Interviewer: The target is Protein takeout from Thripinae, possibly a single domain of it.

Target sequence: MKGKYRVNGKVLVLPIQGEGDCELRLENATGLFDVNARYLKNGGEKYAEVTDFRVEFNTTRLRMRFDNLFNGNAELSTQMNKFLNDNWVDILQELKPGVLEAFGGAFKEIANRIFLKVPFDKLFLP

Starting binder: SIQEIFRQLGLVLLRMNLNLALARIYEAVIRIIDRFMRRFDLSDEDRRRLEDAKRELRRRRRRLRRAARRLRREAQRLAREAEEES

Predicted complex (target, then binder):
């Protein structure tokens, strides 16, 4: 089983909860998902296994905002946010391979935790 | 340099938030499985298999949360280093 699909967006805003507020904006983002799977037989039942879940994306601009980084030192926070946004290409280039691998691996694992536990015919009931 | 500290801090913060985002995805999938199990009358075998899947997803979610906490501590160290260099 093979599948490809494309996701496009003008602006993606990723609000993140946790220590301090953080916002990521991806402008004109384009995503591609490439999923490969195979059938397995176990105990007379047919199962699906995802063998690869590749995720790719591109964007024309990454904007970052990290709040409250330096215990109220607003000038230092402003300098850091400016630095990161001025150098967004280098930051994204460093981060991107890990993001793609982590999401691809997570989606592959999630799918397989379900698909390998439930026969294929039961997952896709008419 | 302070610029290198900024770069490393930014990467650590982004990686921390990636782990938290993934943990939320696992949490959402667990909730979907719960809704499916409540809506459909499943065999005892299928119910046990889905309960097993949920346990594994919860374990992965905990691992992601632990990794995020380690990254948060590293981010705190880098932030203090940046303050000292400023």
């Amino acid at each position: 089983m093979k599948g490809k699909y494309r996701v496009n967006g003008k602006v993606l805003v990723l609000p993140i909860q946790g220590e301090g507020d953080c916002e990521l904006r991806l402008e004109n983002a384009t995503g591609l998902f490439d999923v490969n799977a195979r059938y397995l037989k176990n105990g007379g039942e047919k199962y699906a296994e995802v063998t690869d879940f590749r995720v790719e994306f591109n964007t024309t601009r990454l904007r970052m905002r990290f709040d409250n980084l330096f215990n109220g030192n607003a000038e230092l926070s402003t300098q850091m946010n400016k630095f990161l946004n001025d150098n967004w290409v280098d930051i994204l280039q460093e981060l991107k391979p890990g993001v793609l691998e982590a999401f691809g691996g997570a989606f592959k694992e999630i799918a397989n935790r379900i698909f390998l536990k439930v026969p294929f015919d039961k997952l896709f009931l008419p | 340099s302070i610029q290198e500290i900024f770069r490393q801090l930014g990467l650590v913060l982004l990686r921390m938030n990636l782990n938290l985002a993934l943990a939320r995805i696992y949490e959402a999938v667990i909730r979907i499985i719960d809704r499916f199990m409540r809506r459909f009358d499943l065999s005892d075998e299928d119910r046990r298999r889905l309960e097993d899947a949920k346990r594994e997803l919860r374990r992965r979610r905990r691992r992601l949360r632990r990794a995020a906490r380690r990254l948060r501590r590293e981010a705190q160290r880098l932030a203090r280093e940046a303050e000292e260099e400023s």

Designer: All structures and binding outcomes here are computational estimates, and none has been measured.

Interviewer: The first design edits the binder from R to D at position 49 and E to L at 83, which touch the target's K117 and F70 respectively. Would you expect that to destabilise the complex?

Designer: No, it is likely stabilised, and this becomes the parent. D49 forms salt bridges with the target's R113 and K117, while L83 meets its F70, N73 and L76. An acid plausibly suits the basic patch, and leucine the greasy one.

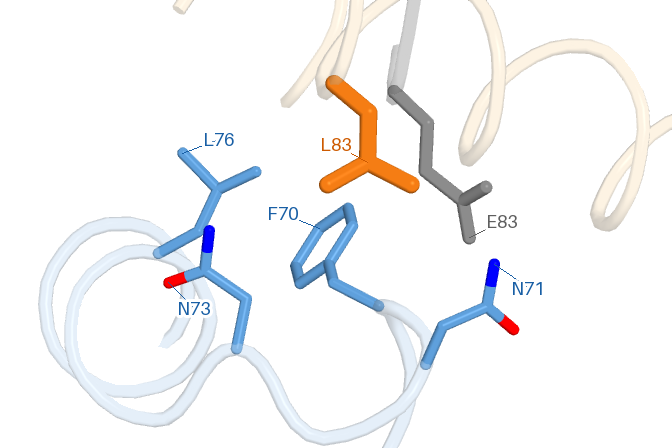
E to L at binder position 83 near F70, N73 and L76, with the old side chain gray, the new one orange and target residues blue. Each close-up shows one of several predicted models, with close polar atoms joined by dashes; the discussion ignores those that don't recur across predictions.

Interviewer: Next, in helix 2, E to D at position 56, now without a steady partner, and L to F at 57, against the target's I110. Is the effect on affinity positive, negative or null?

Designer: Predicted positive, so both carry forward. D56 pairs with the target's R113, and F57 spreads across E109, I110 and R113. The ring probably covers more surface, though either edit could be responsible.

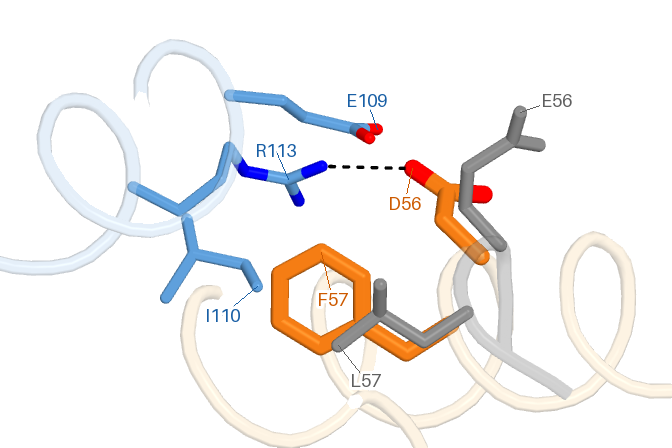
L to F at 57 and E to D at 56, beside target E109, I110 and R113.

Interviewer: In helix 1, R to V at position 7 and L to F at 18. R7 touches the target's F83 and pairs with E94; L18 meets V99 and F103. Stickier?

Designer: No, likely less sticky, so the parent stays. V7 touches the target's F83 and I91 but loses the salt bridge. F18 reaches more hydrophobic residues, yet may crowd them.

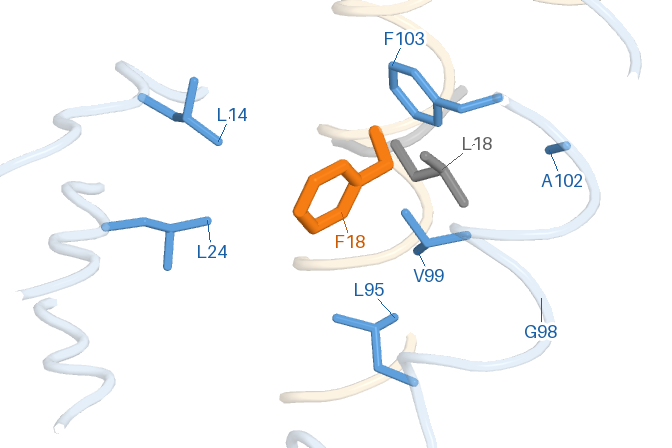
L to F at 18, among target L24, L95, V99 and F103.

Interviewer: Y to V at position 26, A to Q at 53, and L to W at 83. Y26 touches the target's A106 and I110 and hydrogen-bonds to E109, A53 meets R113, and L83 meets F70, N73 and L76. Destabilising?

Designer: Yes, likely by a lot. Q53 gains a hydrogen bond to the target's backbone and W83 keeps the same neighbours, but V26 falls out of contact. Losing tyrosine's reach and hydroxyl is the likeliest cause.

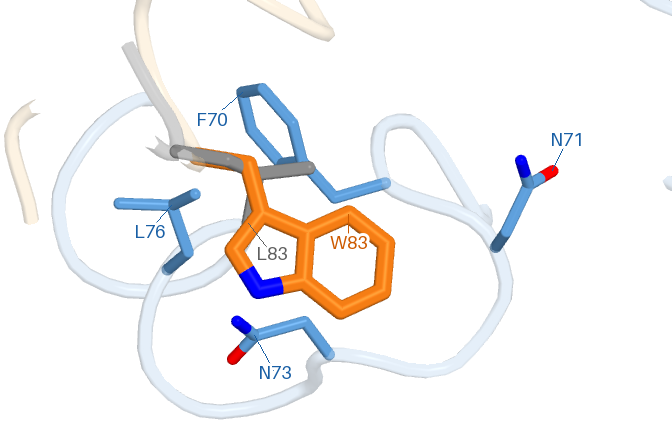
L to W at 83, near target F70, N73 and L76.

Interviewer: L to M at position 13 and L to N at 14. The first lies against the target's F66 and L69, the second against L24, F66 and L95. What is the effect?

Designer: Strongly negative, by prediction. The binder shifts, M13 loses contact, and N14 hydrogen-bonds to the backbone of the target's G105. A polar amide probably fits the original oily site poorly.

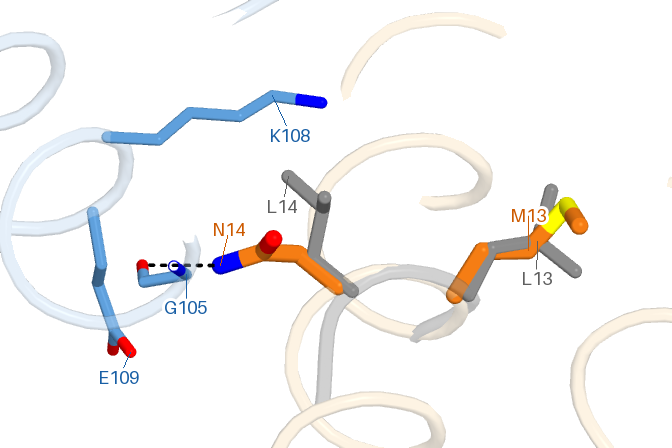
L to N at 14 and L to M at 13, with the old binder overlaid on the new pose near target G105, K108 and E109.

Interviewer: R to G at position 60, which pairs with the target's E109, and A to S at 82, against F70. Does that make it stickier?

Designer: No, likely less sticky. S82 keeps its contact, but G60 gives up the salt bridge, and glycine may also loosen the helix.

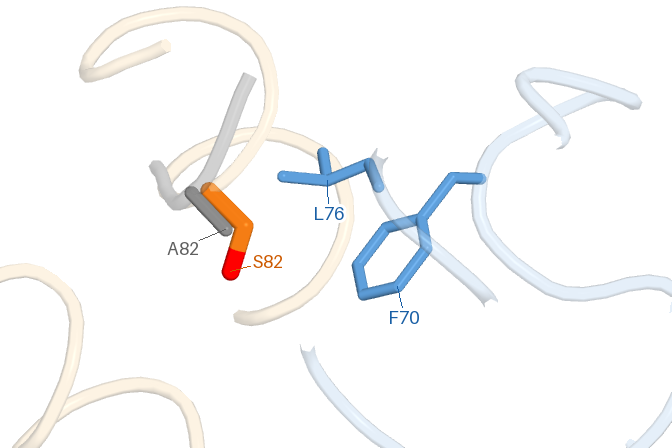
A to S at 82, beside target F70 and L76.

Interviewer: L to F at position 9, N to T at 17, and F to R at 57. L9 touches the target's F70 and M80, N17 grazes I16 and C22, and F57 covers E109, I110 and R113. Is the complex destabilised?

Designer: Yes, likely severely. No reliable binding arrangement emerges, so contacts cannot explain it. Crowding at 9, or a positive charge beside the target's R113, might contribute.

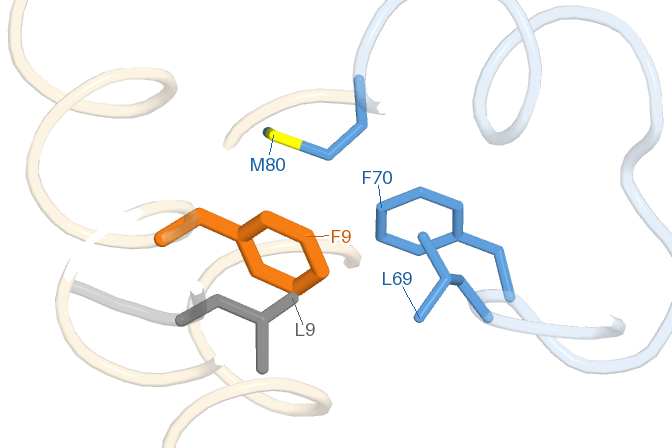
L to F at 9, with target L69, F70 and M80.

Interviewer: F to V at position 6 and R to A at 60. F6 nestles among the target's F70, L76, Q79, M80 and F83; R60 pairs with E109. Positive, negative or null?

Designer: Predicted strongly negative. V6 retains only the target's M80 and F83, and A60 touches nothing steadily. Removing R60 again accompanies a decline, suggesting its salt bridge matters.

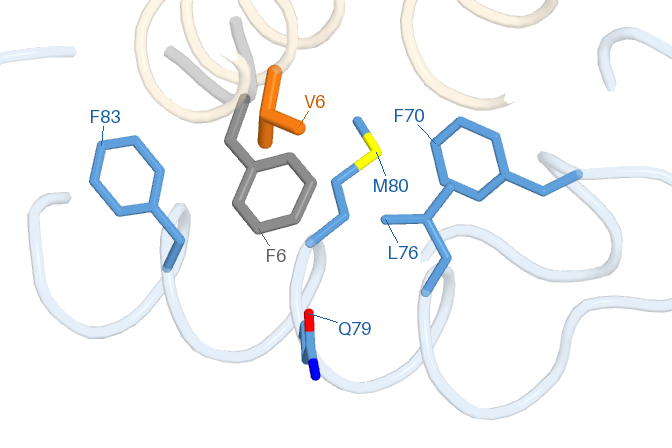
F to V at 6, near target L76, M80 and F83.

Interviewer: V to G at position 29, L to F at 42, and L to M at 83. V29 touches the target's I110, loop residue L42 has no steady partner, and L83 meets F70, N73 and L76. Stickier?

Designer: Yes, likely stickier, making this the parent. F42 reaches the target's V118, and M83 meets F70, N71 and L76. G29 makes little contact, but the binder's I32, I33 and F36 now engage the target's I114. Perhaps removing bulk lets the helix settle closer.

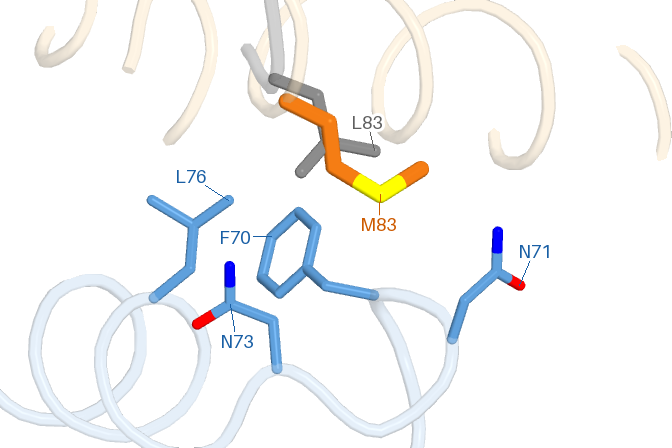
L to M at 83, beside target F70, N71 and L76.

Interviewer: F to V at position 6 again, with R to K at 72 and M to E at 83. F6 touches the target's L76, Q79, M80 and F83, R72 hydrogen-bonds to Q17, and M83 meets F70, N71 and L76. Destabilising?

Designer: No, stability likely stays about the same, and the parent remains. V6 touches the target's M80, F83 and L84, K72 grazes E19, and E83 keeps only F70. So neither F6 nor a greasy residue at 83 looks essential here.

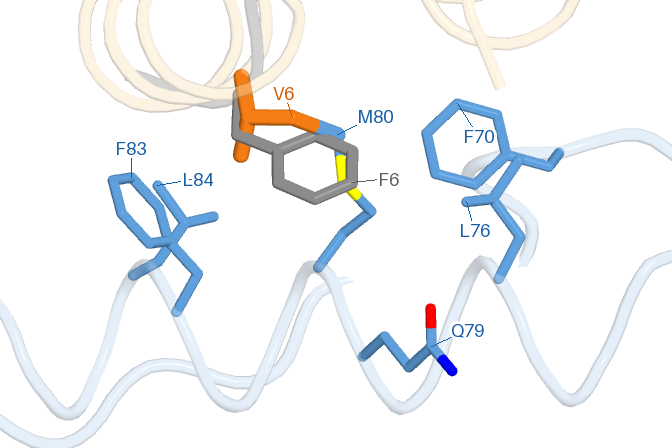
F to V at 6, with target M80, F83 and L84.

Interviewer: I to T at position 25, against the target's F103 and F107, and Q to E at 76, which has no steady partner. The effect?

Designer: Predicted roughly null. T25 keeps the target's F107, perhaps through its methyl group, and E76 stays unengaged.

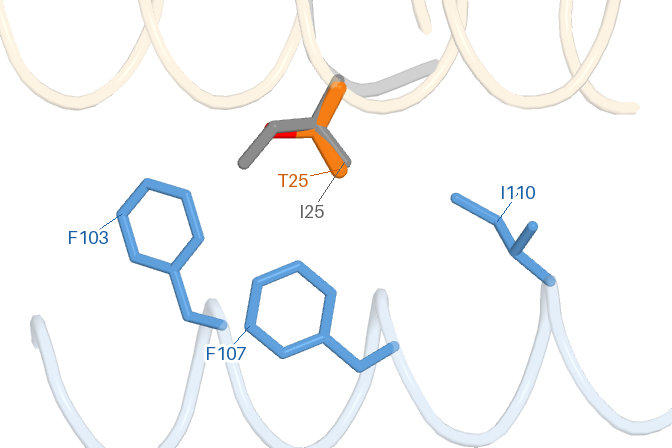
I to T at 25, near target F103 and F107.

Interviewer: In the loops, F to T at position 40, touching the target's K122 and L125, and S to V at 86, touching L76. Any stickier?

Designer: No, likely unchanged. T40 only brushes the target's K122, and V86 keeps L76. These contacts seem peripheral.

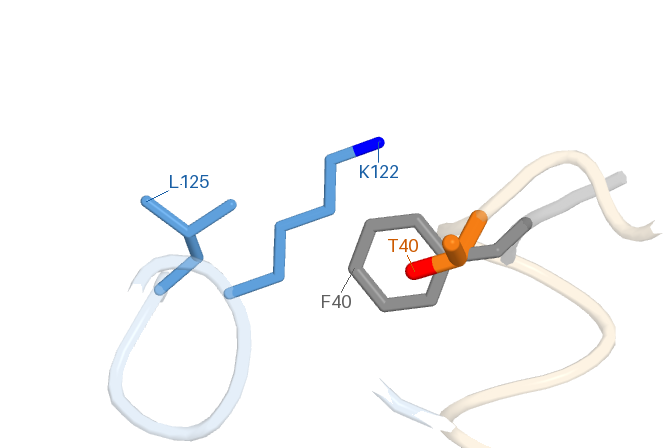
F to T at 40, beside target K122 and L125.

Interviewer: R to Y at position 7, A to G at 21, and A to G at 79. R7 meets the target's F83 and E94, A21 grazes F103, and A79 touches F70. Would that destabilise things?

Designer: No, stability likely holds. Both glycines lose most or all contact, while Y7 meets the target's F83, D90 and I91, hydrogen-bonding to E94 and D90's backbone. Unlike valine, tyrosine may substitute for the salt bridge.

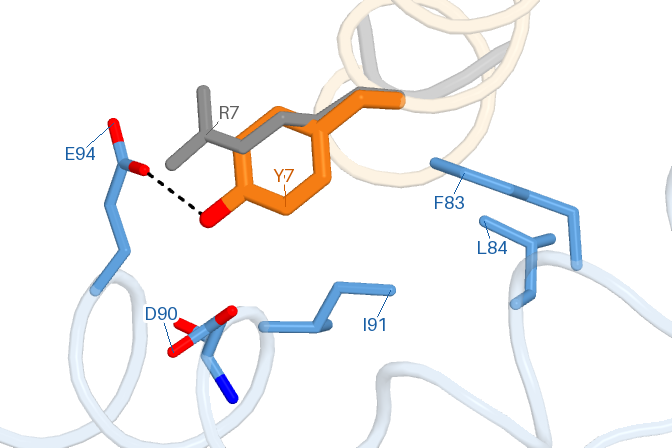
R to Y at 7, among target F83, D90, I91 and E94.

Interviewer: Q to N at position 3, M to S at 16, and R to E at 24. Only Q3 has a steady partner, the target's F83. What happens to affinity?

Designer: The predicted effect is about null. N3 keeps that contact and the others stay unengaged, which probably explains why even reversing a charge is tolerated.

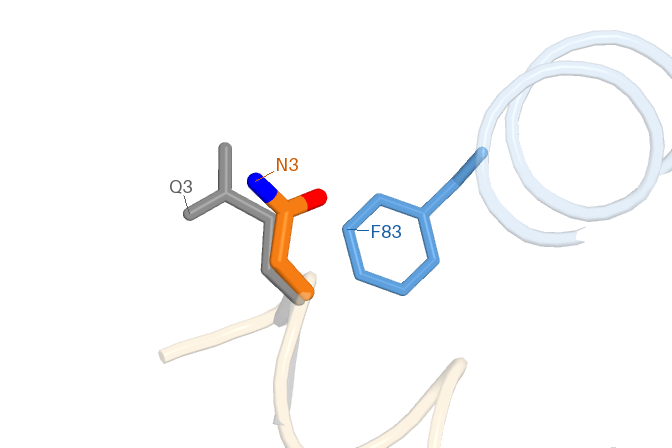
Q to N at 3, beside target F83.

Interviewer: M to S at position 16, N to M at 17, and I to T at 25. Only I25 makes steady contact, with the target's F103 and F107. Stickier?

Designer: No, likely unchanged. S16 stays free and M17 reaches the target's I16, C22 and L24, but both T25 and the binder's L18 lose F103. Gains and losses may cancel.

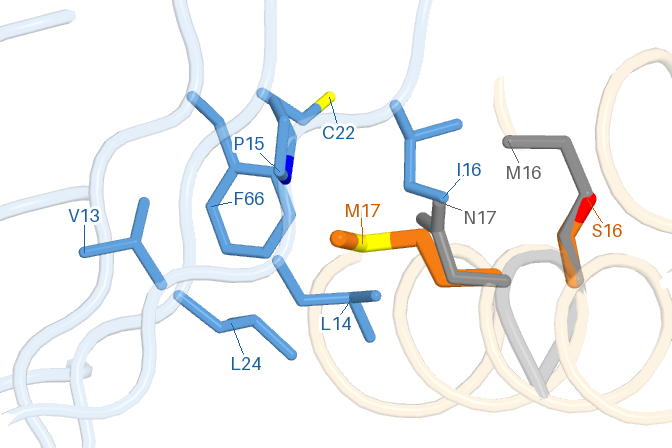
N to M at 17 and M to S at 16, near target I16, C22 and L24.

Interviewer: I to S at position 2, L to V at 20, and D to E at 56. I2 grazes the target's L76, L20 has no steady partner, and D56 pairs with R113. Destabilising?

Designer: No, stability likely stays the same. S2 is free, and V20 touches the target's L14. E56 keeps the salt bridge, though it nears the target's like-charged E109. Either acid seems workable.

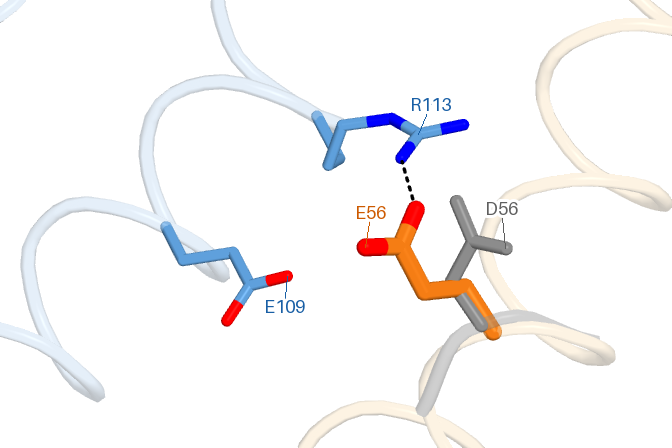
D to E at 56, with target E109 and R113.

Interviewer: Which design is best overall?

Designer: The ninth, predicted to bind far better than the start. It carries G29, F42, D49, D56, F57 and M83.

Final binder: SIQEIFRQLGLVLLRMNLNLALARIYEAGIRIIDRFMRRFDFSDEDRRDLEDAKRDFRRRRRRLRRAARRLRREAQRLAREAMEES

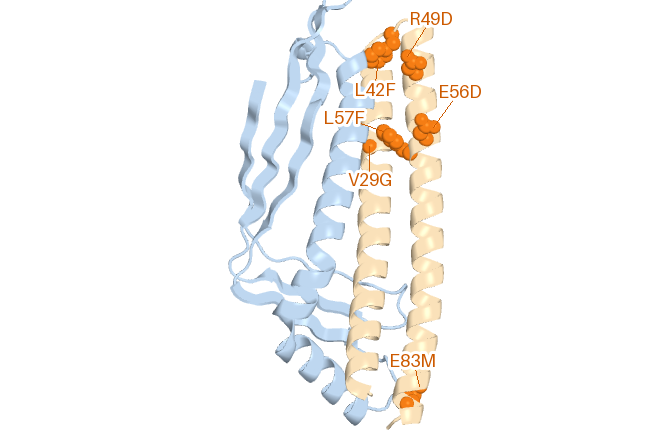
The final complex, with the target pale blue, the binder pale orange and side chains differing from the start as orange spheres.

Interviewer: What does this target want from a binder?

Designer: The predictions favor a hydrophobic face on helix 1, with leucines at 9, 13, 14 and 18 against the target's F70, F66, L95 and F103, and tyrosine at 26 reaching E109. On helix 2, they favor acids at 49 and 56 facing the target's K117 and R113, phenylalanine at 57 over I110, and arginine at 60 opposite E109. The best design also pairs a small residue at 29 with phenylalanine at 42. Binder positions 3, 16, 24, 25, 40 and 83 look more forgiving.

Edits always came in groups, so individual credit is uncertain. Still, the predictions argue against a polar residue at 14, shortening 26 or 60, arginine at 57, and extra bulk at 9 or 18.